# A nanobody against a bacterial thioredoxin family protein

An isoleucine, one residue from the end of the chain, marks the site on this bacterial thioredoxin family protein. Beside it lie the last helix, an alanine-rich helix and proline-bearing loops. Every structure and outcome described here is computed, not measured.

Target sequence: MSDVLWQPDYEAAVKEASTSNRPILLELYMDGCGHCARLHKETLVDEKVVAAVNAGFVPVRHEGRGRMDLVKKFDVKGAPTTLILSPQGQEKHRFVGFHDPGEYLRELGKIS

Starting nanobody: EVQLVESGGGLVQAGGSLRLSCVASGITIGSHMMAWYRQPPGNERDWVATIRGDFTNYADSVKGRFTVSRDNAKNTLYLQMNSLEPEDTATYYCWDVYYDIWGQGTLVTVSS

Predicted structure:
Amino acid sequence: MSDVLWQPDYEAAVKEASTSNRPILLELYMDGCGHCARLHKETLVDEKVVAAVNAGFVPVRHEGRGRMDLVKKFDVKGAPTTLILSPQGQEKHRFVGFHDPGEYLRELGKIS
Amino acid sequence: EVQLVESGGGLVQAGGSLRLSCVASGITIGSHMMAWYRQPPGNERDWVATIRGDFTNYADSVKGRFTVSRDNAKNTLYLQMNSLEPEDTATYYCWDVYYDIWGQGTLVTVSS
């Protein structure tokens, strides 16, 4: 796999997650955010990260200004914020800011 | 020394069953994210199954036939493989996503 298989939007991710019984990986980012750009360019293209995300999660990302409902729902205060949600949309874990591939894998591997 | 060691591979007839083990030493596998991958002869390594806490996920080609589980008392990840097909012939590897370590693999050969 060469790319993360991002769902088109949060609502599609919720439908897929409930069908497949997989946790949701929701990233809320901002255009113009240096840490967000770095995460997208360096970490979310790493082969092991891509493999772990696609194998274990239903991934979706949104620019936060376009989805303020989600920013408010999850009380997101920084960018990028990566949320791990249950298949039913309940928050189980979050991490904020840039994470290199190793750090990202550790965050994905945790159980909260 | 931290390592994962796979075992349980061998030669089996189509329709048969095998249980692979992945024993961890130097770490405790707990409930964090782990996966099984396989590499068919002359091909790339393919994802097979993932476990994270109580969540499991499977490649379409193995759904209904393979089951991933773990036994924390034995510090061991398992892959139960039923209804084996020649296309399941591969070297099987376990991956601990949290620690980012791989086993050295165990060969499974399924003859028709």
């Amino acid at each position: 796999m060469s790319d993360v298989l991002w769902q088109p939007d949060y609502e599609a991710a919720v439908k897929e997650a409930s069908t497949s019984n997989r946790p949701i990986l929701l990233e809320l980012y901002m255009d113009g955010c240096g840490h967000c750009a770095r995460l997208h360019k360096e970490t979310l293209v790493d082969e092991k990260v891509v493999a772990a995300v696609n194998a274990g999660f239903v991934p979706v990302r949104h620019e936060g200004r376009g989805r303020m409902d989600l920013v408010k729902k999850f009380d997101v205060k920084g960018a990028p914020t990566t949320l791990i949600l249950s298949p039913q949309g309940q928050e189980k874990h979050r991490f904020v800011g840039f994470h290199d591939p190793g750090e990202y894998l550790r965050e994905l591997g945790k159980i909260s | 020394e931290v390592q994962l060691v796979e075992s349980g591979g061998g030669l089996v007839q189509a329709g048969g069953s095998l249980r692979l083990s992945c024993v961890a030493s130097g770490i405790t596998i707990g409930s964090h994210m782990m996966a099984w991958y396989r590499q068919p002869p002359g091909n790339e390594r393919d994802w097979v199954a993932t476990i994270r806490g109580d969540f499991t996920n499977y490649a379409d080609s193995v759904k209904g036939r393979f089951t991933v589980s773990r036994d924390n008392a034995k510090n061991t990840l398992y892959l139960q493989m039923n209804s084996l097909e020649p296309e399941d012939t591969a070297t099987y590897y376990c991956w601990d996503v949290y620690y980012d370590i791989w086993g050295q693999g165990t060969l499974v050969t399924v003859s028709s």

Numbering is sequential along each chain, not by an antibody scheme. Initially, the binder's CDR1 loop meets target Ile111, CDR2 reaches from there to target Arg22 and Pro23, and CDR3 lies against target Lys48 and the last helix. Each variant carries swaps in the binder and is compared with the baseline, the best design so far.

## CDR2 and the loop at target Arg22

What do Phe55Arg and Asn57Phe do together in CDR2? The variant ranks about the same and is not kept. Arg55 gives up Phe55's contact with target Pro23 but hydrogen-bonds to target Asn21. Asn57's bond to the target Ala55 backbone gives way to a ring lying across target Asn21, Arg22, Pro23 and Gly56. Gains and losses may cancel.

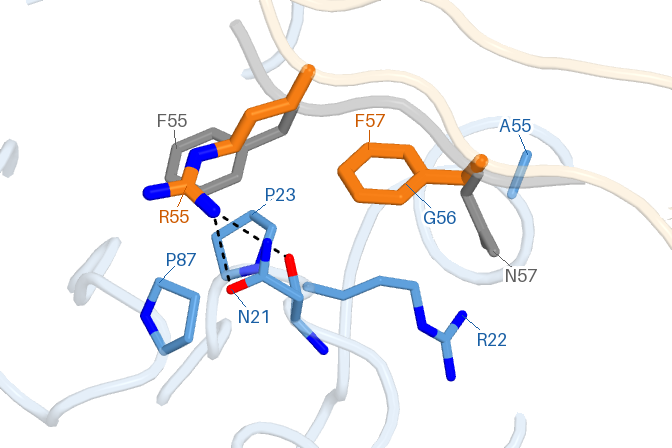
Asn57Phe and Phe55Arg near target Asn21, Arg22 and Pro23, with old side chains gray, new ones orange and target residues blue. In every panel, a dashed line is a polar contact in that particular model; the description keeps to bonds found in a majority of the models.

What if Asn57Phe comes with Thr28Asp in CDR1? Predicted binding is stronger, and this becomes the baseline. Phe57 covers target Arg22, Pro23 and Gly56, plausibly suiting their nonpolar atoms, while binder Thr50 now bonds to the target Ala55 backbone. Position 28 makes no lasting contact either way, though its contribution cannot be excluded.

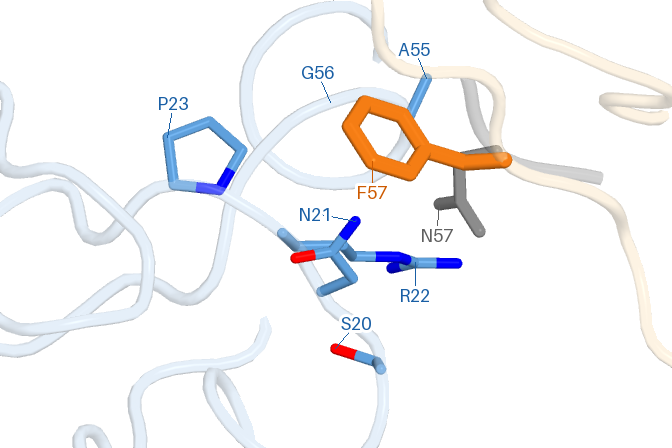
Asn57Phe beside target Arg22, Pro23 and Gly56.

## The target's last helix and tail

How do Tyr58Ser in CDR2 and Tyr98Arg in CDR3 fare? They score below the baseline. Position 58 only grazes target Arg22 in either form. Tyr98 rests on target Arg106, Gly109 and Lys110, whereas Arg98 loses Arg106. A positive charge probably suits this basic patch poorly.

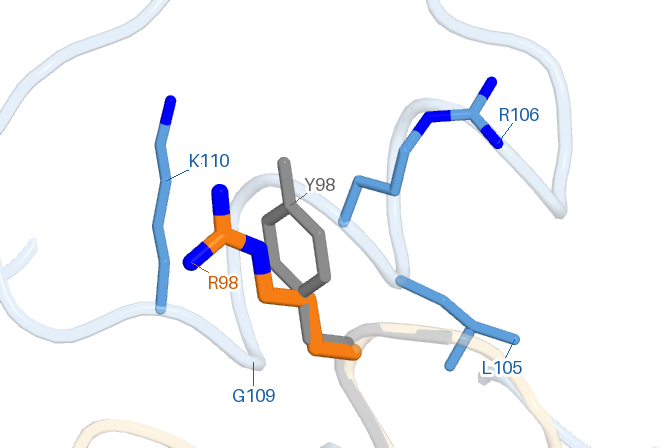
Tyr98Arg beside target Arg106, Gly109 and Lys110.

What follows from Arg52Tyr in CDR2 with Val97Ile in CDR3? The variant ranks far worse, with no reliable pose. In the baseline, Arg52 lies against target Phe57 and Ile111 and bonds to the backbone of target Leu108 and Lys110, while Val97 touches target Gly109. Tyrosine is unlikely to reproduce those bonds.

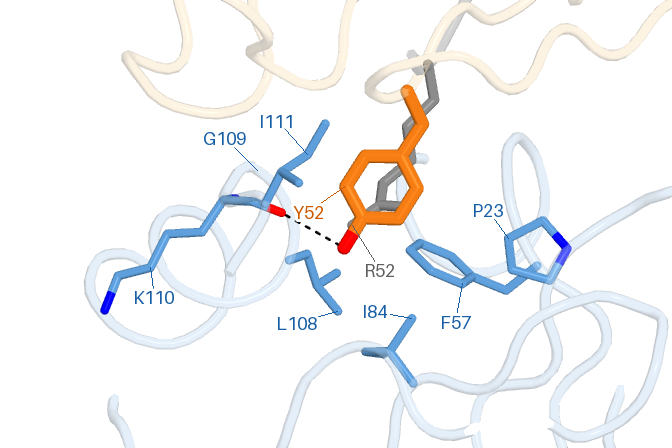
Arg52Tyr among target Phe57, Leu108, Lys110 and Ile111.

And Arg52Ser with Phe55Trp? Predicted binding is far weaker, and the complex cannot be modelled confidently. Serine lacks arginine's reach toward the target backbone, and tryptophan adds bulk where Phe55 meets target Asn21. Either could be responsible.

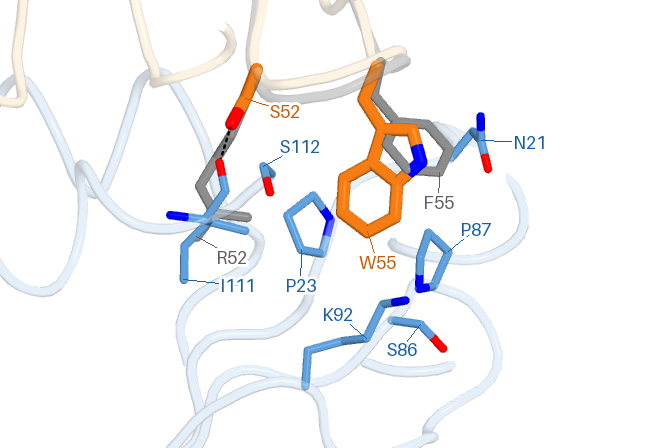
Arg52Ser and Phe55Trp near target Asn21, Pro87 and Ile111.

## The loops around target Asn21 and Ile111

Where does His32Tyr in CDR1 with Phe55Arg lead? It is predicted to bind more tightly and becomes the baseline. Where Phe55 simply rested on target Asn21, Arg55 bonds to its side chain and backbone and also contacts target Pro87. That polar pairing may help, but Arg55 brought no net gain in the first variant. Tyr32, like histidine, only brushes target Gly109 and Ile111.

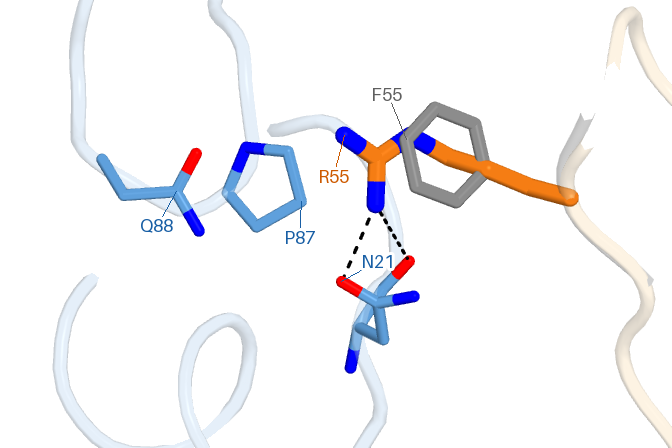
Phe55Arg beside target Asn21, Pro87 and Gln88.

What happens with Arg52Lys and Tyr98Arg? The variant is far inferior by the score, and its placement is uncertain. Lysine keeps the charge but lacks arginine's flat, branched hydrogen-bonding group. The earlier Tyr98Arg variant fell less, suggesting that charge alone is insufficient at position 52.

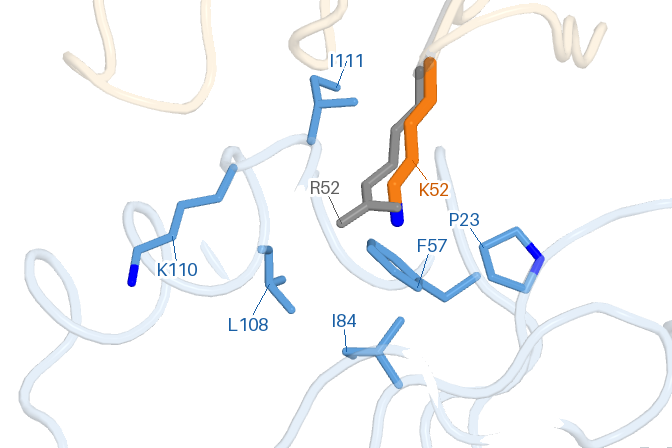
Arg52Lys, overlaid on the earlier design's pose, near target Leu108, Lys110 and Ile111.

How does the design respond to Ser31Arg with Tyr98Lys? It ranks far worse, without a dependable pose. Ser31 bonds to target Ile111 backbone to backbone, which arginine could also do. Replacing the ring with a positive charge beside target Arg106 and Lys110 seems the likelier problem.

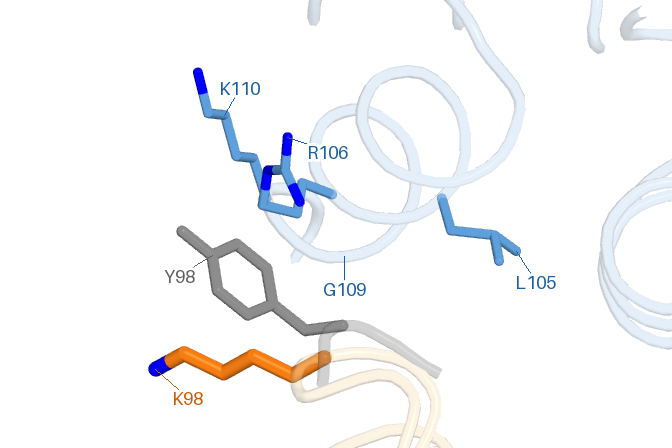
Tyr98Lys beside target Arg106, Gly109 and Lys110.

## CDR2 and the target's alanine-rich helix

What comes of Tyr32Asn and Phe57Asn? They score far below the baseline. Asn57 retains target Arg22 but leaves Pro23 and Gly56, so reduced coverage may be to blame. Asn32 makes little contact, and neighbouring Ser31 loses its bond to target Ile111.

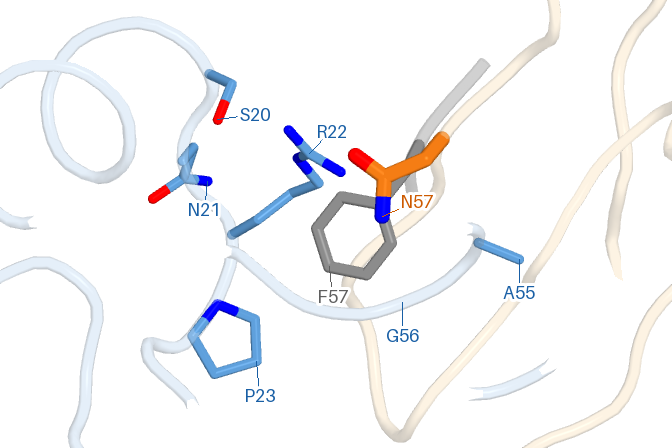
Phe57Asn beside target Arg22, Pro23 and Gly56.

What about Phe57Leu with Val97Ile? Predicted binding is much weaker. Leu57 keeps target Arg22 and Gly56 but misses Pro23, which may need a flat ring. Ile97 only skims target Gly109 and its surroundings. The binder also loses Ser31's bond to target Ile111 and Arg52's to target Leu108.

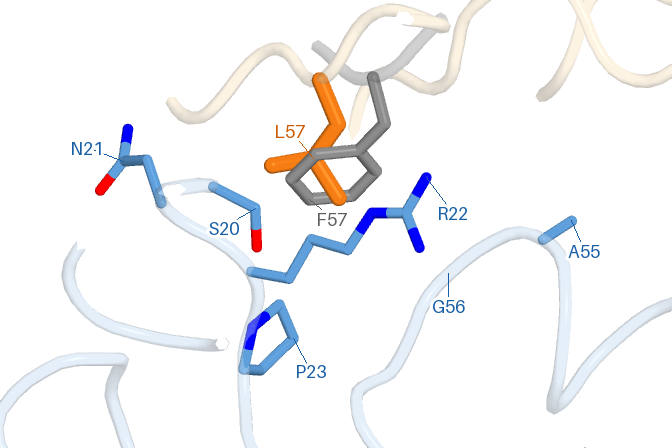
Phe57Leu beside target Arg22, Pro23 and Gly56.

What is the effect of Arg52Ser with Arg55Gly? The variant ranks far worse. Ser52 scarcely reaches target Ile111 and Gly55 has no stable contact, so both arginines' hydrogen bonds are gone. New contacts from binder Asp54 to target Pro23 and Lys92 apparently do not compensate.

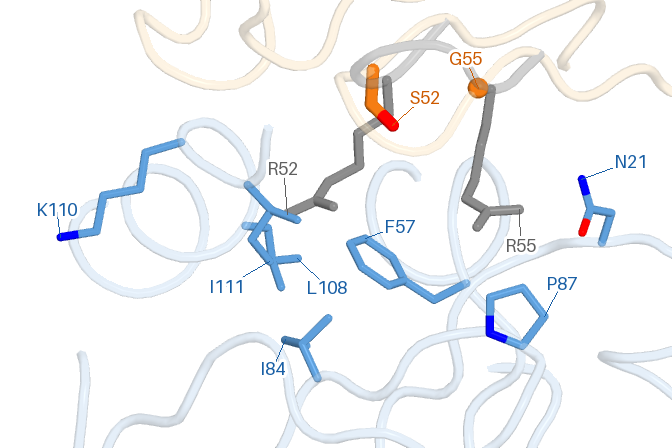
Arg52Ser and Arg55Gly near target Asn21, Pro87, Leu108 and Lys110.

How do Tyr32Val and Thr50Met compare? They are far inferior by the score, and no convincing pose emerges. Tyr32 had only marginal contacts, but Thr50 in CDR2 bonded to the target Ala55 backbone. Methionine has no hydroxyl for that role and may crowd the helix.

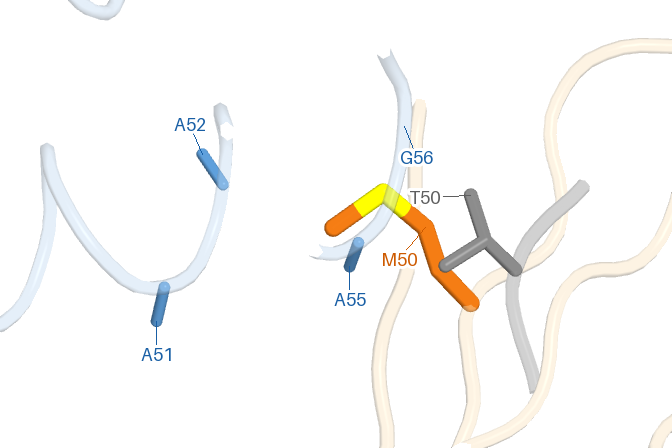
Thr50Met beside target Ala51, Ala52 and Ala55.

What do Ser31Asn and Phe57Arg bring? The variant is predicted to bind more weakly. Asn31 keeps the bond to target Ile111. Arg57 bonds to the backbone of target Asn54 and Ala55, but leaves Pro23 and Gly56 and sits near the like-charged Arg22. Repulsion and lost packing may outweigh the new bonds.

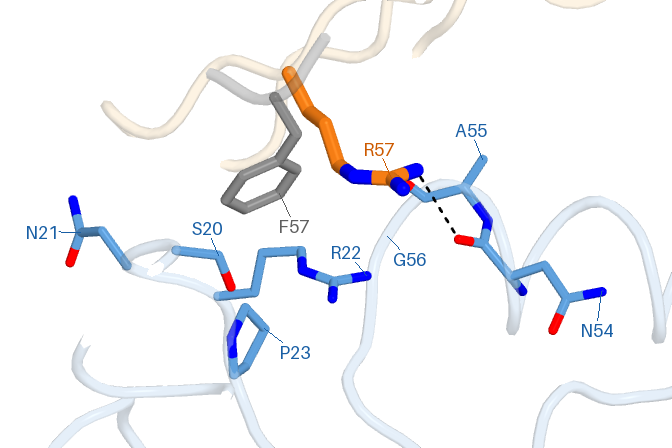
Phe57Arg near target Arg22, Asn54 and Ala55.

What happens when Tyr32His and Phe57Asn restore the starting residues? This scores far below the baseline. Position 32 keeps its faint contacts. Asn57 regains its bond to target Ala55 but loses Pro23 and Gly56, again suggesting that the ring's coverage is worth more.

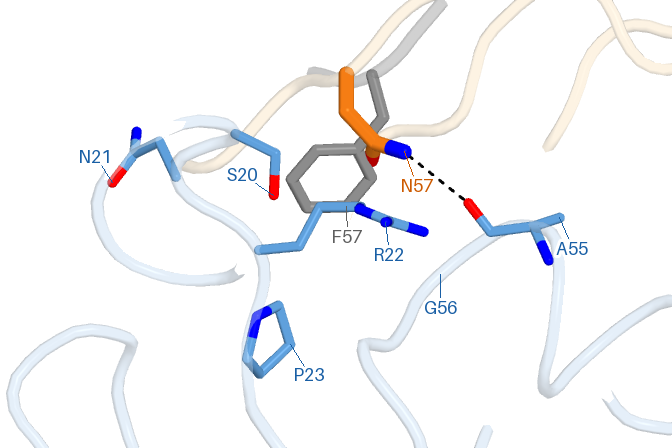
Phe57Asn beside target Arg22, Pro23, Ala55 and Gly56.

How do the larger rings of Phe57Trp and Tyr98Trp fare? They rank far worse, with no trustworthy pose. Tryptophan may not fit where Phe57 covers target Pro23 and Gly56, or where Tyr98 covers target Gly109. The pair does not reveal which.

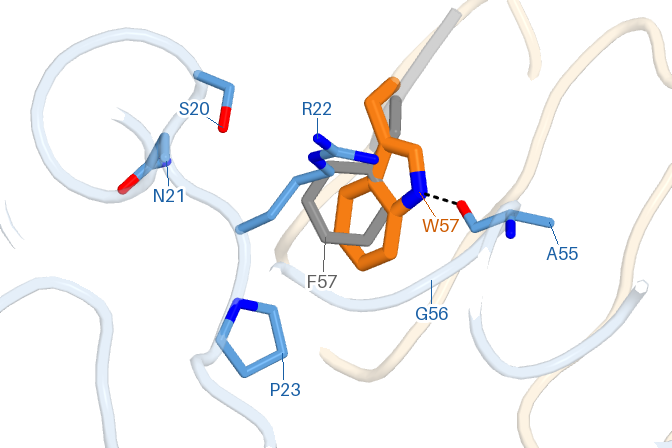
Phe57Trp beside target Arg22, Pro23 and Gly56.

## CDR3 and CDR1 at the target's C-terminal end

What results from Val97Leu with Tyr98Ser? Predicted binding is far weaker, and the pose is unresolved. Both original residues touch target Gly109, where the lack of a side chain allows close approach. Leucine may crowd it, while serine cannot supply tyrosine's broad surface.

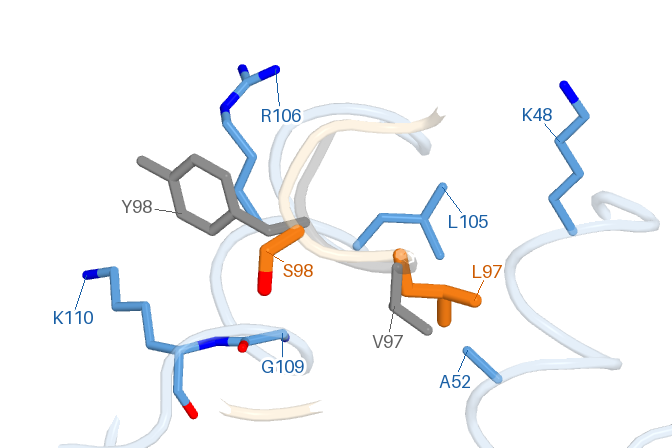
Val97Leu and Tyr98Ser, overlaid on the earlier design's pose, near target Leu105, Arg106 and Gly109.

What do Gly30Lys and Ser31Lys do in CDR1? The variant ranks better and becomes the baseline. Lys30, like glycine, only grazes target Ile111, and Lys31 keeps the backbone bond to it. These unchanged contacts do not explain the gain.

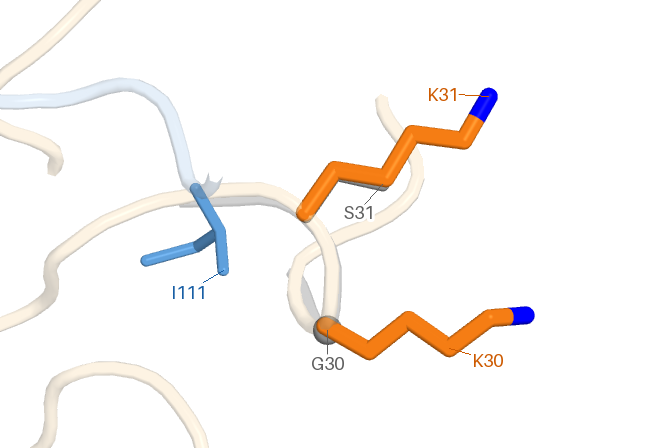
Gly30Lys and Ser31Lys near target Ile111.

Where do Tyr98Arg and Asp100Tyr in CDR3 leave the design? It scores far below the baseline and cannot be placed with confidence. Asp100 contacts target Leu105 and forms a salt bridge with target Lys48, which neutral tyrosine cannot do. That loss probably compounds the removal of the ring at position 98.

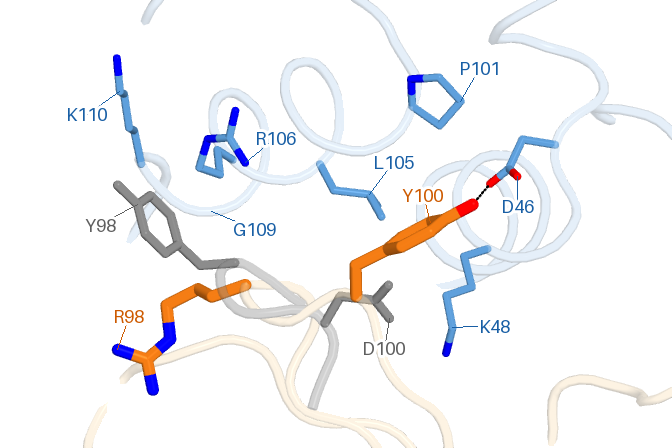
Tyr98Arg and Asp100Tyr near target Lys48, Leu105 and Arg106.

## The whole interface

The best design carries Thr28Asp, Gly30Lys, Ser31Lys, His32Tyr, Phe55Arg and Asn57Phe. It ranks far better than the start, with a confidently predicted interface.

Final nanobody: EVQLVESGGGLVQAGGSLRLSCVASGIDIKKYMMAWYRQPPGNERDWVATIRGDRTFYADSVKGRFTVSRDNAKNTLYLQMNSLEPEDTATYYCWDVYYDIWGQGTLVTVSS

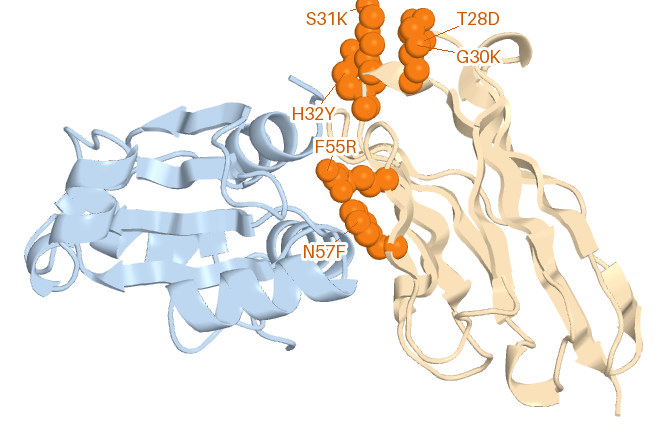
The final complex, with the target pale blue, the binder pale orange and side chains that differ from the start as orange spheres.

What does this target want from a binder? Swaps came in pairs, so individual preferences are inferences. In CDR2, the predictions favor Arg52 reaching the backbone of target Leu108 and Lys110, Phe57 covering target Pro23 and Gly56, Thr50's hydroxyl at target Ala55, and probably Arg55 at target Asn21. In CDR3, they favor compact Val97 and aromatic Tyr98 over target Gly109, with acidic Asp100 facing target Lys48.

Position 31 binds target Ile111 through its backbone in the models and accommodates lysine. Binder Met33, Tyr37, Trp47 and Trp95 also meet the target's helices but were never varied.

The predictions argue against replacing binder Arg52 or Tyr98, enlarging positions 50 or 97, exchanging binder Phe57 for a smaller or bulkier side chain, and placing positive charges directly beside target Arg22 or Arg106.